Side-chain replacements in a minibinder designed against a bacterial glyoxalase

The target was a bacterial glyoxalase, or possibly one domain of it, with this sequence: MTEPNTFIWNELVTPDQAAAGPFYSTLFGWERHEVDAGPLGTYTLFRQRGKDVAGMMNPTARDYAGSPPPRWIGHIAVADADATAAKVSELGGKVLEEPHDVPGVGRVGMFTDPAGGLVYVMQPEEGEP

The site consisted mainly of β-strands and adjoining loops, with aliphatic and aromatic side chains interspersed with charged ones. A 66-residue minibinder met it with three strands, a loop and a helix, starting from this sequence: MKKKVKLFYVIALPQDDGKSKLAISFSVDDNPETFIRIVDPDDKDDLEEFSKEADEFIDKVEKEDQ

Modelled complex:
Amino acid sequence: MTEPNTFIWNELVTPDQAAAGPFYSTLFGWERHEVDAGPLGTYTLFRQRGKDVAGMMNPTARDYAGSPPPRWIGHIAVADADATAAKVSELGGKVLEEPHDVPGVGRVGMFTDPAGGLVYVMQPEEGEP
Amino acid sequence: MKKKVKLFYVIALPQDDGKSKLAISFSVDDNPETFIRIVDPDDKDDLEEFSKEADEFIDKVEKEDQ
């Protein structure tokens, strides 16, 4: 069961997986499992002792990215994505993607903090894992 | 003509064995339909099926744009 208000995943968005992949593998001993994600290109799972510890993916054509800035983007599980998003503007952030349903996953949204830091939030589907 | 992927998610869904399934989602151009598929990245047959389904979705959107 996912504990609310905690990080559940982290993934690197980078235009140069060929440079970044070996860097993190050498630095942290992470193995790489590369997956052909179809039109989205390669998605890389970083693994340690057979467990997935992080992801890496190509930039997408998102308007707010401009030049594709390489960065880690965290995913925080929340109890109520809509309630969380409703507070973002009052706290000086900006909602970039309003919470929306992703079948099989839950509700997903994205926002920036007042300093421009990006984060995903996810409200997992209730009940069965 | 090159198709543009607009809304893109890859969401890791942790499993009891410490590995993950991937929820892969995207849309194409201005078409409101969204493709979504939960994929086992360690299952070759599932990956092949995912690839076919994604290609079929893209072909469907192309036909609707003609």
């Amino acid at each position: 069961m996912t504990e609310p208000n905690t990080f559940i995943w982290n993934e690197l968005v980078t235009p140069d997986q060929a440079a970044a992949g070996p860097f993190y593998s050498t630095l942290f001993g992470w193995e790489r499992h590369e997956v052909d994600a179809g039109p989205l290109g390669t998605y890389t799972l970083f693994r340690q002792r057979g467990k997935d510890v992080a992801g890496m993916m190509n930039p997408t054509a998102r308007d707010y990215a401009g030049s594709p800035p390489p960065r880690w983007i965290g995913h925080i599980a929340v109890a109520d994505a809509d309630a969380t998003a409703a507070k973002v503007s009052e706290l000086g952030g900006k909602v970039l993607e309003e919470p929306h349903d992703v079948p099989g996953v839950g509700r997903v949204g994205m926002f920036t903090d007042p300093a421009g830091g990006l984060v995903y939030v996810m409200q997992p589907e209730e009940g069965e894992p | 003509m090159k198709k543009k992927v607009k809304l893109f998610y890859v969401i890791a869904l942790p499993q009891d064995d410490g590995k993950s399934k991937l929820a892969i989602s995207f849309s194409v151009d201005d078409n409101p339909e969204t493709f979504i598929r939960i994929v086992d990245p360690d299952d070759k047959d599932d990956l092949e099926e995912f690839s076919k389904e994604a290609d079929e979705f893209i072909d469907k959107v192309e036909k609707e744009d003609q």

All structures and outcomes described here were computed, and none was measured experimentally. Each step applied several replacements to the current lead, the best design up to that point. Replacements always refer to the binder.

Step 1. V10A, A23K and F26Y changed residues that lay against target Tyr43, grazed Val105 and rested on Pro39, respectively. The modelled interface deteriorated, and the starting design was kept. The variant could not be placed reliably on the target. Less cover for target Tyr43, or a charge near nonpolar Val105, may have contributed.

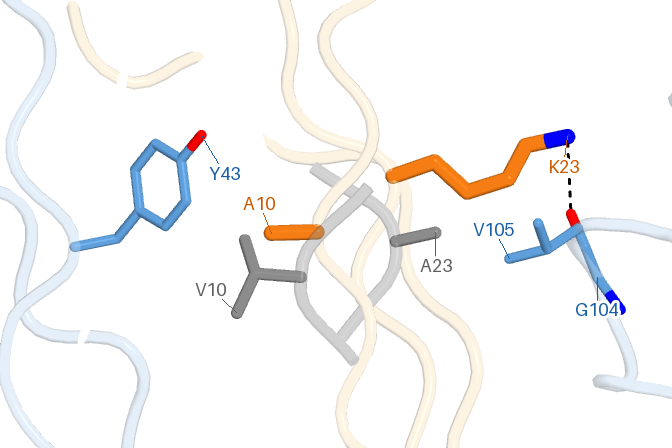
V10A and A23K with target Tyr43, Gly104 and Val105; close-ups show old side chains in gray, new ones in orange and target residues in blue. Each close-up shows one of several predicted models, with close polar atoms joined by dashes; some don't hold up in repeat predictions, and the text doesn't count them.

Step 2. A12H, S20N and F50I were tried together. Binder Ala12 had touched target Trp9, Ser20 had hydrogen-bonded to target Asp52, and Phe50 had covered target Ala37 and Gly38. The set was predicted to be harmful and was dropped. Binder His12 and Asn20 both hydrogen-bonded to Asp52, but Gly18 lost its backbone pairing with that target residue, and Ile50 found no lasting partner. The new polar contacts apparently did not offset the losses.

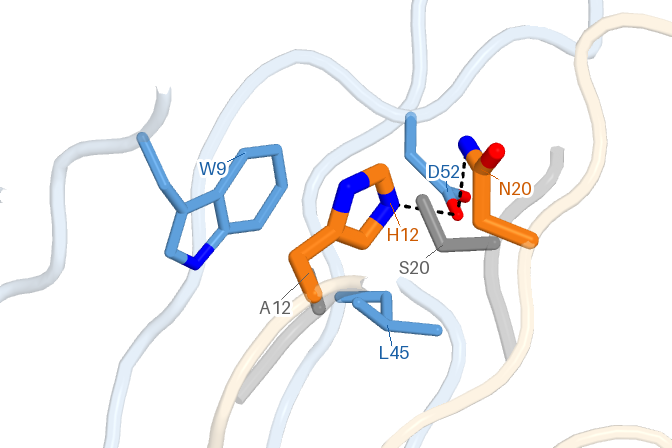
A12H and S20N with target Trp9, Leu45 and Asp52.

Step 3. S20V and I24F replaced the serine bonded to target Asp52 and an isoleucine touching target Ala37. The modelled interface improved, and this variant became the current lead. In a shifted pose, binder Val20 lay against target Leu45 and Asp52, while Phe24 reached target Leu40 as well as Ala37. Backbone hydrogen bonds formed to target Thr60 and Ala61, although the pairing with Asp52 was lost. Broader nonpolar contact probably helped, but neither replacement was tested alone.

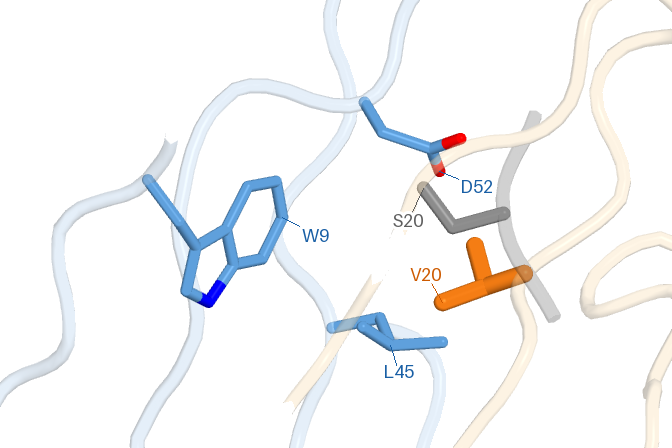
S20V with target Trp9, Leu45 and Asp52.

Step 4. L7F, F24M and F50P altered a leucine touching target Leu40 and Thr60, the ring on Ala37 and Leu40, and the ring on Val35 and Ala37. The modelled interface deteriorated, so the current lead stood. The binder moved, bringing its Phe7 onto target Ala37, Pro39 and Leu40, while its Met24 retained only Ala37 and Pro50 made no steady contact. Loss of the rings at 24 and 50 was a plausible cause, and proline may also have strained the helix.

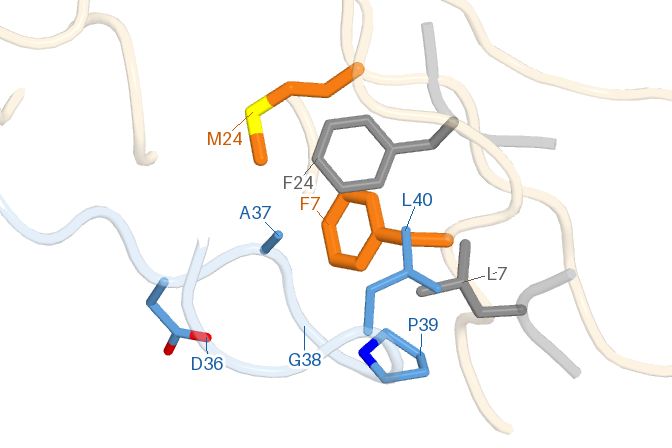
L7F and F24M with target Asp36 through Leu40, the old binder overlaid on the new pose.

Step 5. I11F, D42L and F50L affected an isoleucine on target Val108, a loop aspartate salt-bridged to Arg47, and the helix ring on Val35 and Ala37. The combination was predicted to be very harmful and was discarded. No dependable arrangement of the complex emerged. Removing the salt bridge or the helix ring could have been responsible, though the effects could not be separated.

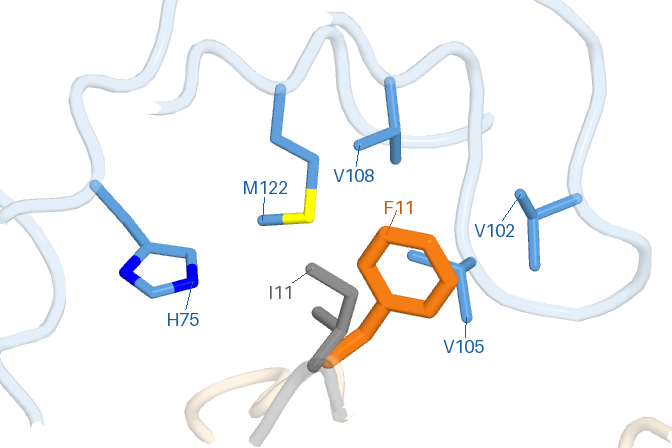
I11F with target His75, Val102, Val105, Val108 and Met122.

Step 6. K6V, F50Y and S51N replaced a lysine against target Ala61, the ring on Val35 and Ala37, and a serine bonded to the Asp36 backbone. They were predicted to be helpful, and all were carried forward. Binder Tyr50 hydrogen-bonded to the backbone of target Ala37 while still covering it, and Asn51 bonded to the backbone of target Asp36 and Gly38. A shift in pose restored the pairing of binder Gly18 with target Asp52, at the expense of the bonds to Thr60 and Ala61. Small residues such as alanine and glycine leave backbone accessible, which probably suited the polar helix side chains.

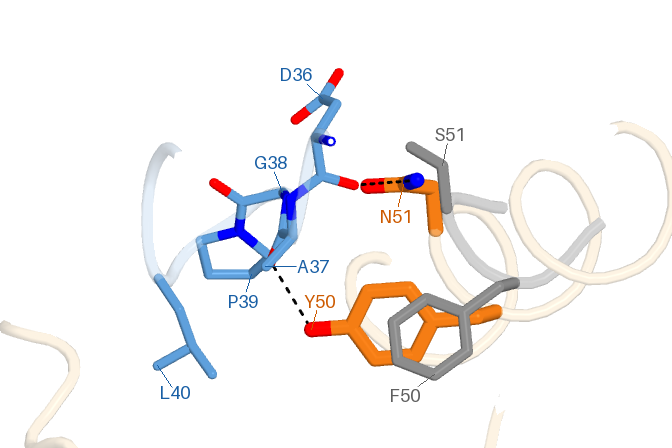
F50Y and S51N with target Asp36 through Leu40, the old binder overlaid on the new pose.

Step 7. A12M, L13I and F26Y changed strand residues resting on target Trp9, on Val105, and on Pro39 and Leu40. The modelled interface deteriorated, and none was retained. Binder Met12 and Ile13 kept their predecessors' partners, but Tyr26 lost target Pro39, and binder Tyr9 left target Val102. The added bulk and hydroxyl may have disturbed the fit without gaining anything.

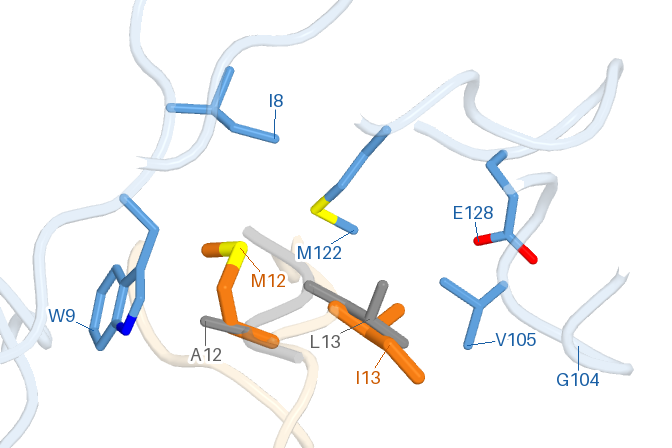
A12M and L13I with target Ile8, Trp9, Val105 and Met122.

Step 8. F26N and N51R exchanged the ring on target Pro39 and Leu40 and the amide bonded to the Asp36 and Gly38 backbone. A large deterioration of the modelled interface ruled the pair out. The binder's position became uncertain. Asparagine presumably covered the nonpolar patch poorly, and arginine may have been too long to preserve the hydrogen bonds.

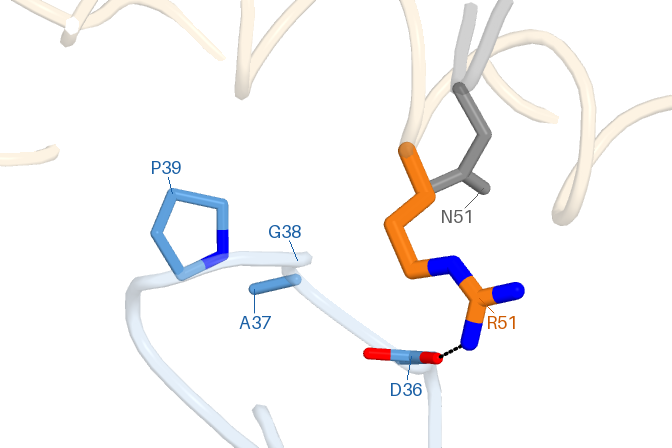
N51R with target Asp36, Ala37, Gly38 and Pro39.

Step 9. P14Q and I36V replaced a proline that grazed target Ile8 and an isoleucine against Val102 and Pro103. The pair was predicted to be harmless but did not displace the current lead. Binder Gln14 hydrogen-bonded to the Ile8 backbone and Val36 kept the same partners, while binder Phe24 and Phe26 lost target Leu40. Gains and losses may have cancelled.

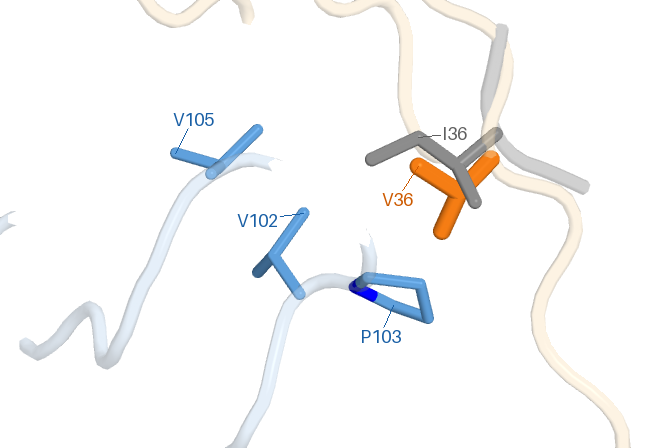
I36V with target Val102, Pro103 and Val105.

Step 10. L7V, I11F and D17G altered a leucine on target Leu40, Met57 and Thr60, an isoleucine on Val102, Val105 and Val108, and a loop aspartate brushing Lys51. The modelled interface improved, giving a new current lead. Binder Phe11 reached target His75, Val108, Tyr120 and Met122, whereas Val7 kept target Leu40 and Thr60, and Gly17 remained peripheral. The ring plausibly suited these aromatic and nonpolar neighbours, though glycine may also have relaxed the loop. I11F had also appeared in step 5, so its accompanying replacements or the surrounding design evidently mattered.

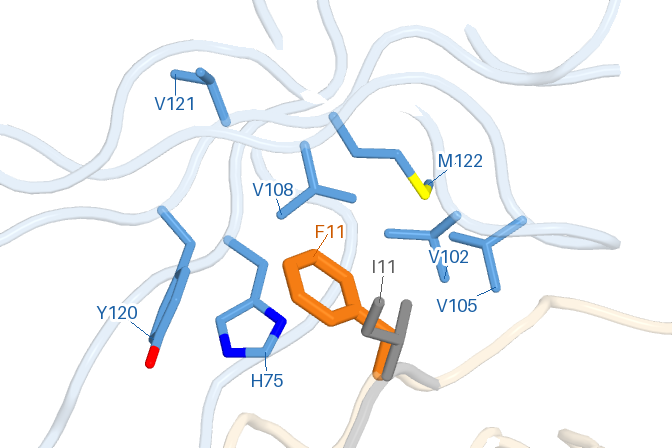
I11F with target His75, Val108, Tyr120 and Met122.

Step 11. Y9R, V10I and L47V changed residues touching target Val102, Tyr43 and Met57, and Val35, respectively. The modelled interface was about as good as before, and the current lead stayed. Binder Arg9 formed a salt bridge with target Glu97, and Ile10 added target Leu40. Binder Phe11, however, traded target His75 and Tyr120 for Val102 and Val105, which may have offset those gains.

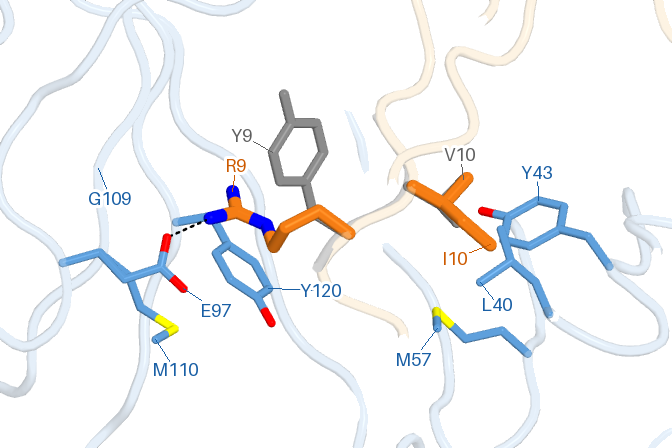
V10I and Y9R with target Leu40, Tyr43, Met57, Glu97 and Tyr120.

Step 12. V6D, L13E and L47I replaced side chains lying against target Arg62, Val105 and Val35, respectively. Predicted to be strongly harmful, the set was rejected. The complex could not be modelled with confidence. Placing glutamate beside nonpolar target Val105 was a likely liability, since burying an unpaired charge is costly.

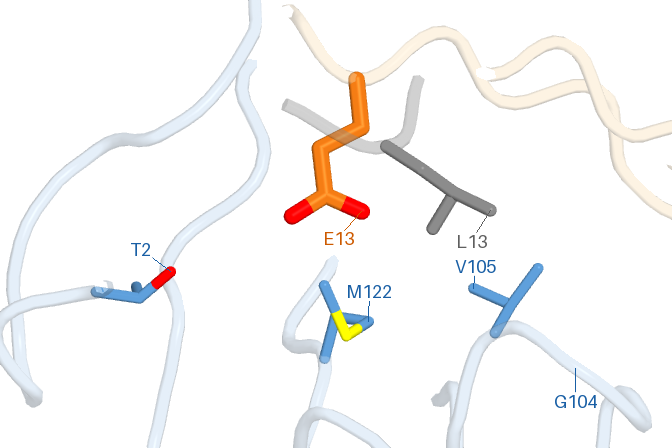
L13E with target Thr2, Gly104, Val105 and Met122.

Step 13. Y9F, F11V and F24L altered the tyrosine on target Val102, the ring beside His75 and Tyr120, and the ring spanning Val35, Ala37, Leu40 and Tyr43. The modelled interface deteriorated, leaving the current lead in place. Binder Phe9 added target Val108 and Tyr120, but Val11 touched only target Val105, and Leu24 only target Ala37 and Leu40. The smaller side chains probably underfilled the spaces that the rings had occupied.

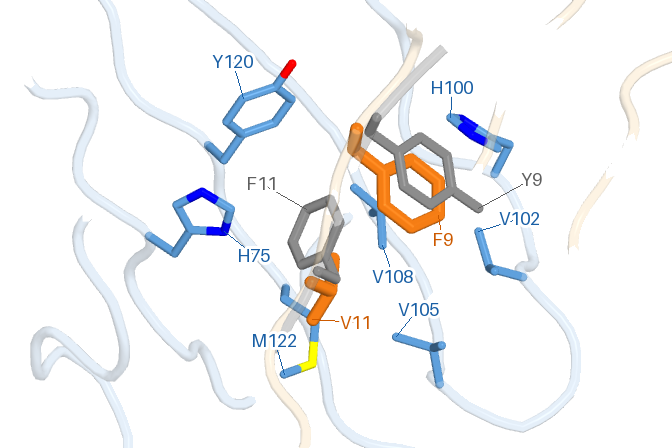
Y9F and F11V with target His75, Val102, Val105, Val108 and Tyr120.

Step 14. A12L, L13F and D42L replaced the residues on target Trp9 and Val105 and the aspartate bonded to His33 and Arg47. The modelled interface deteriorated sharply, and the variant was set aside. Binder Leu12 stayed on Trp9 and Phe13 added target Gly104 and Pro129, but Leu42 could only lean against His33 and Arg47. Binder Val7 also left target Leu40 and Thr60. As in step 5, the missing salt bridge was a reasonable suspect.

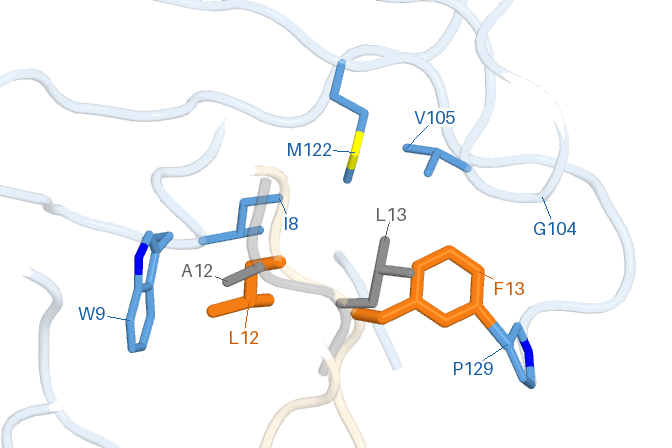
L13F and A12L with target Trp9, Gly104, Val105 and Pro129.

Step 15. Y9V, L22W and P41Y changed the tyrosine on target Val102, a leucine on Tyr43 and Leu45, and a loop proline that touched Leu45 and bonded through its backbone to His33. These were predicted to be very harmful and were not adopted. No reliable pose was obtained. Large rings at both 22 and 41 may have crowded the space around target Leu45.

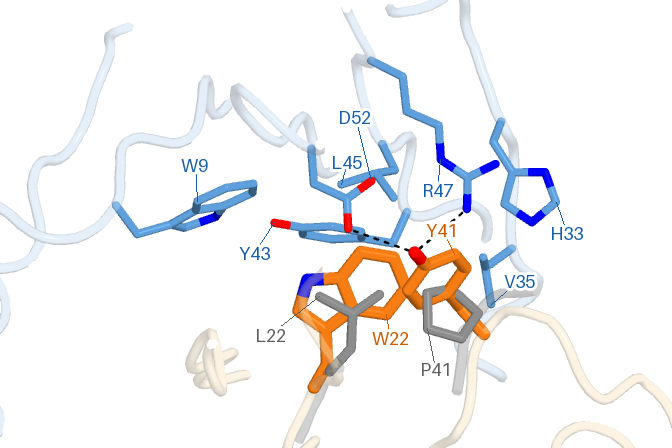
P41Y and L22W with target His33, Val35, Tyr43 and Leu45.

Step 16. K4R and I36H replaced a loop lysine with no lasting target contact and the isoleucine on target Val102. The pair was predicted to be harmless, with no clear gain, and was not carried forward. Binder Arg4 reached target Ala61 and His36 rested on target Pro103, while binder Val6 lost target Arg62. Together with step 9, this suggested some tolerance at position 36.

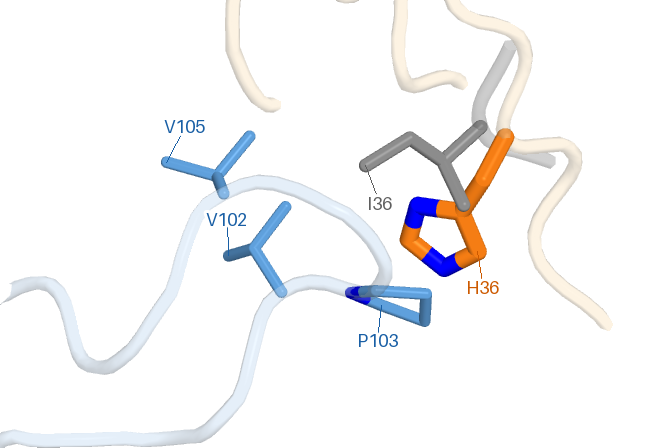
I36H with target Val102, Pro103 and Val105.

Step 17. F8K and I38V altered a ring in slight contact with target Glu97 and Tyr120 and an isoleucine on Gly104. The modelled interface deteriorated greatly, and the current lead was retained. The variant had no well-defined placement, and the modest former contacts did not explain so large an effect. Binder Phe8 may have supported the binder's own fold.

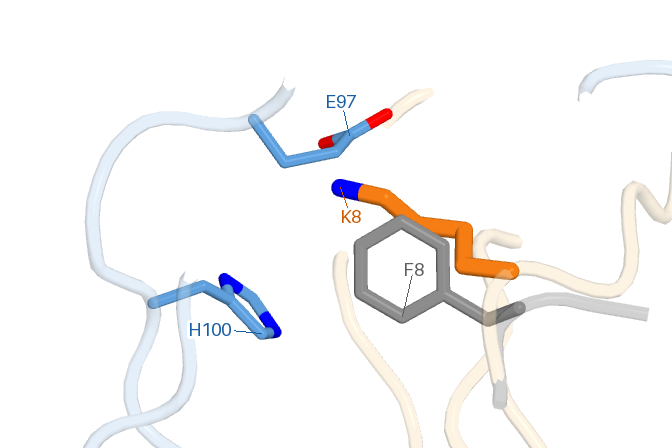
F8K with target Glu97 and His100.

The best design overall came from step 10 and carried K6V, L7V, I11F, D17G, S20V, I24F, F50Y and S51N. Its interface was modelled with confidence and predicted to be far better than that of the starting design. Its sequence was: MKKKVVVFYVFALPQDGGKVKLAFSFSVDDNPETFIRIVDPDDKDDLEEYNKEADEFIDKVEKEDQ

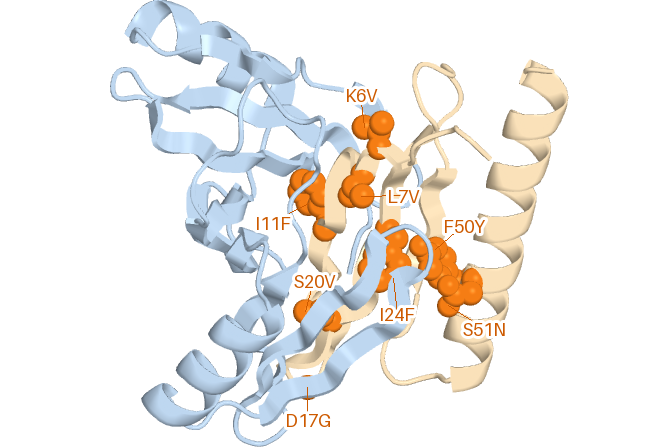
The final complex, with the target in pale blue, the binder in pale orange and side chains differing from the start as orange spheres.

Because replacements always came in groups, the preferences of single positions remained inferences. The predictions favored a largely nonpolar strand surface, with binder Phe11 against target His75, Val108, Tyr120 and Met122, and binder Phe24 and Phe26 across target Val35, Ala37, Pro39, Leu40 and Tyr43. Around these rings they favored modest aliphatic side chains: binder Val10 and Leu22 on target Tyr43, binder Ala12 and Val20 on target Trp9, and binder Leu13 on target Val105. The favored polar contacts joined binder Asp42 to target His33 and Arg47, binder Tyr50 and Asn51 to the target backbone from Asp36 to Gly38, and the backbone of binder Gly18 to that of target Asp52.

Binder positions 4, 14 and 36 appeared tolerant. The predictions disfavored designs that removed the rings at 8, 11, 24, 26 or 50, put tyrosine at 26, enlarged Ala12, placed bulky aromatics at 22 and 41, introduced acidic residues at 6 and 13, or exchanged Asp42 for leucine.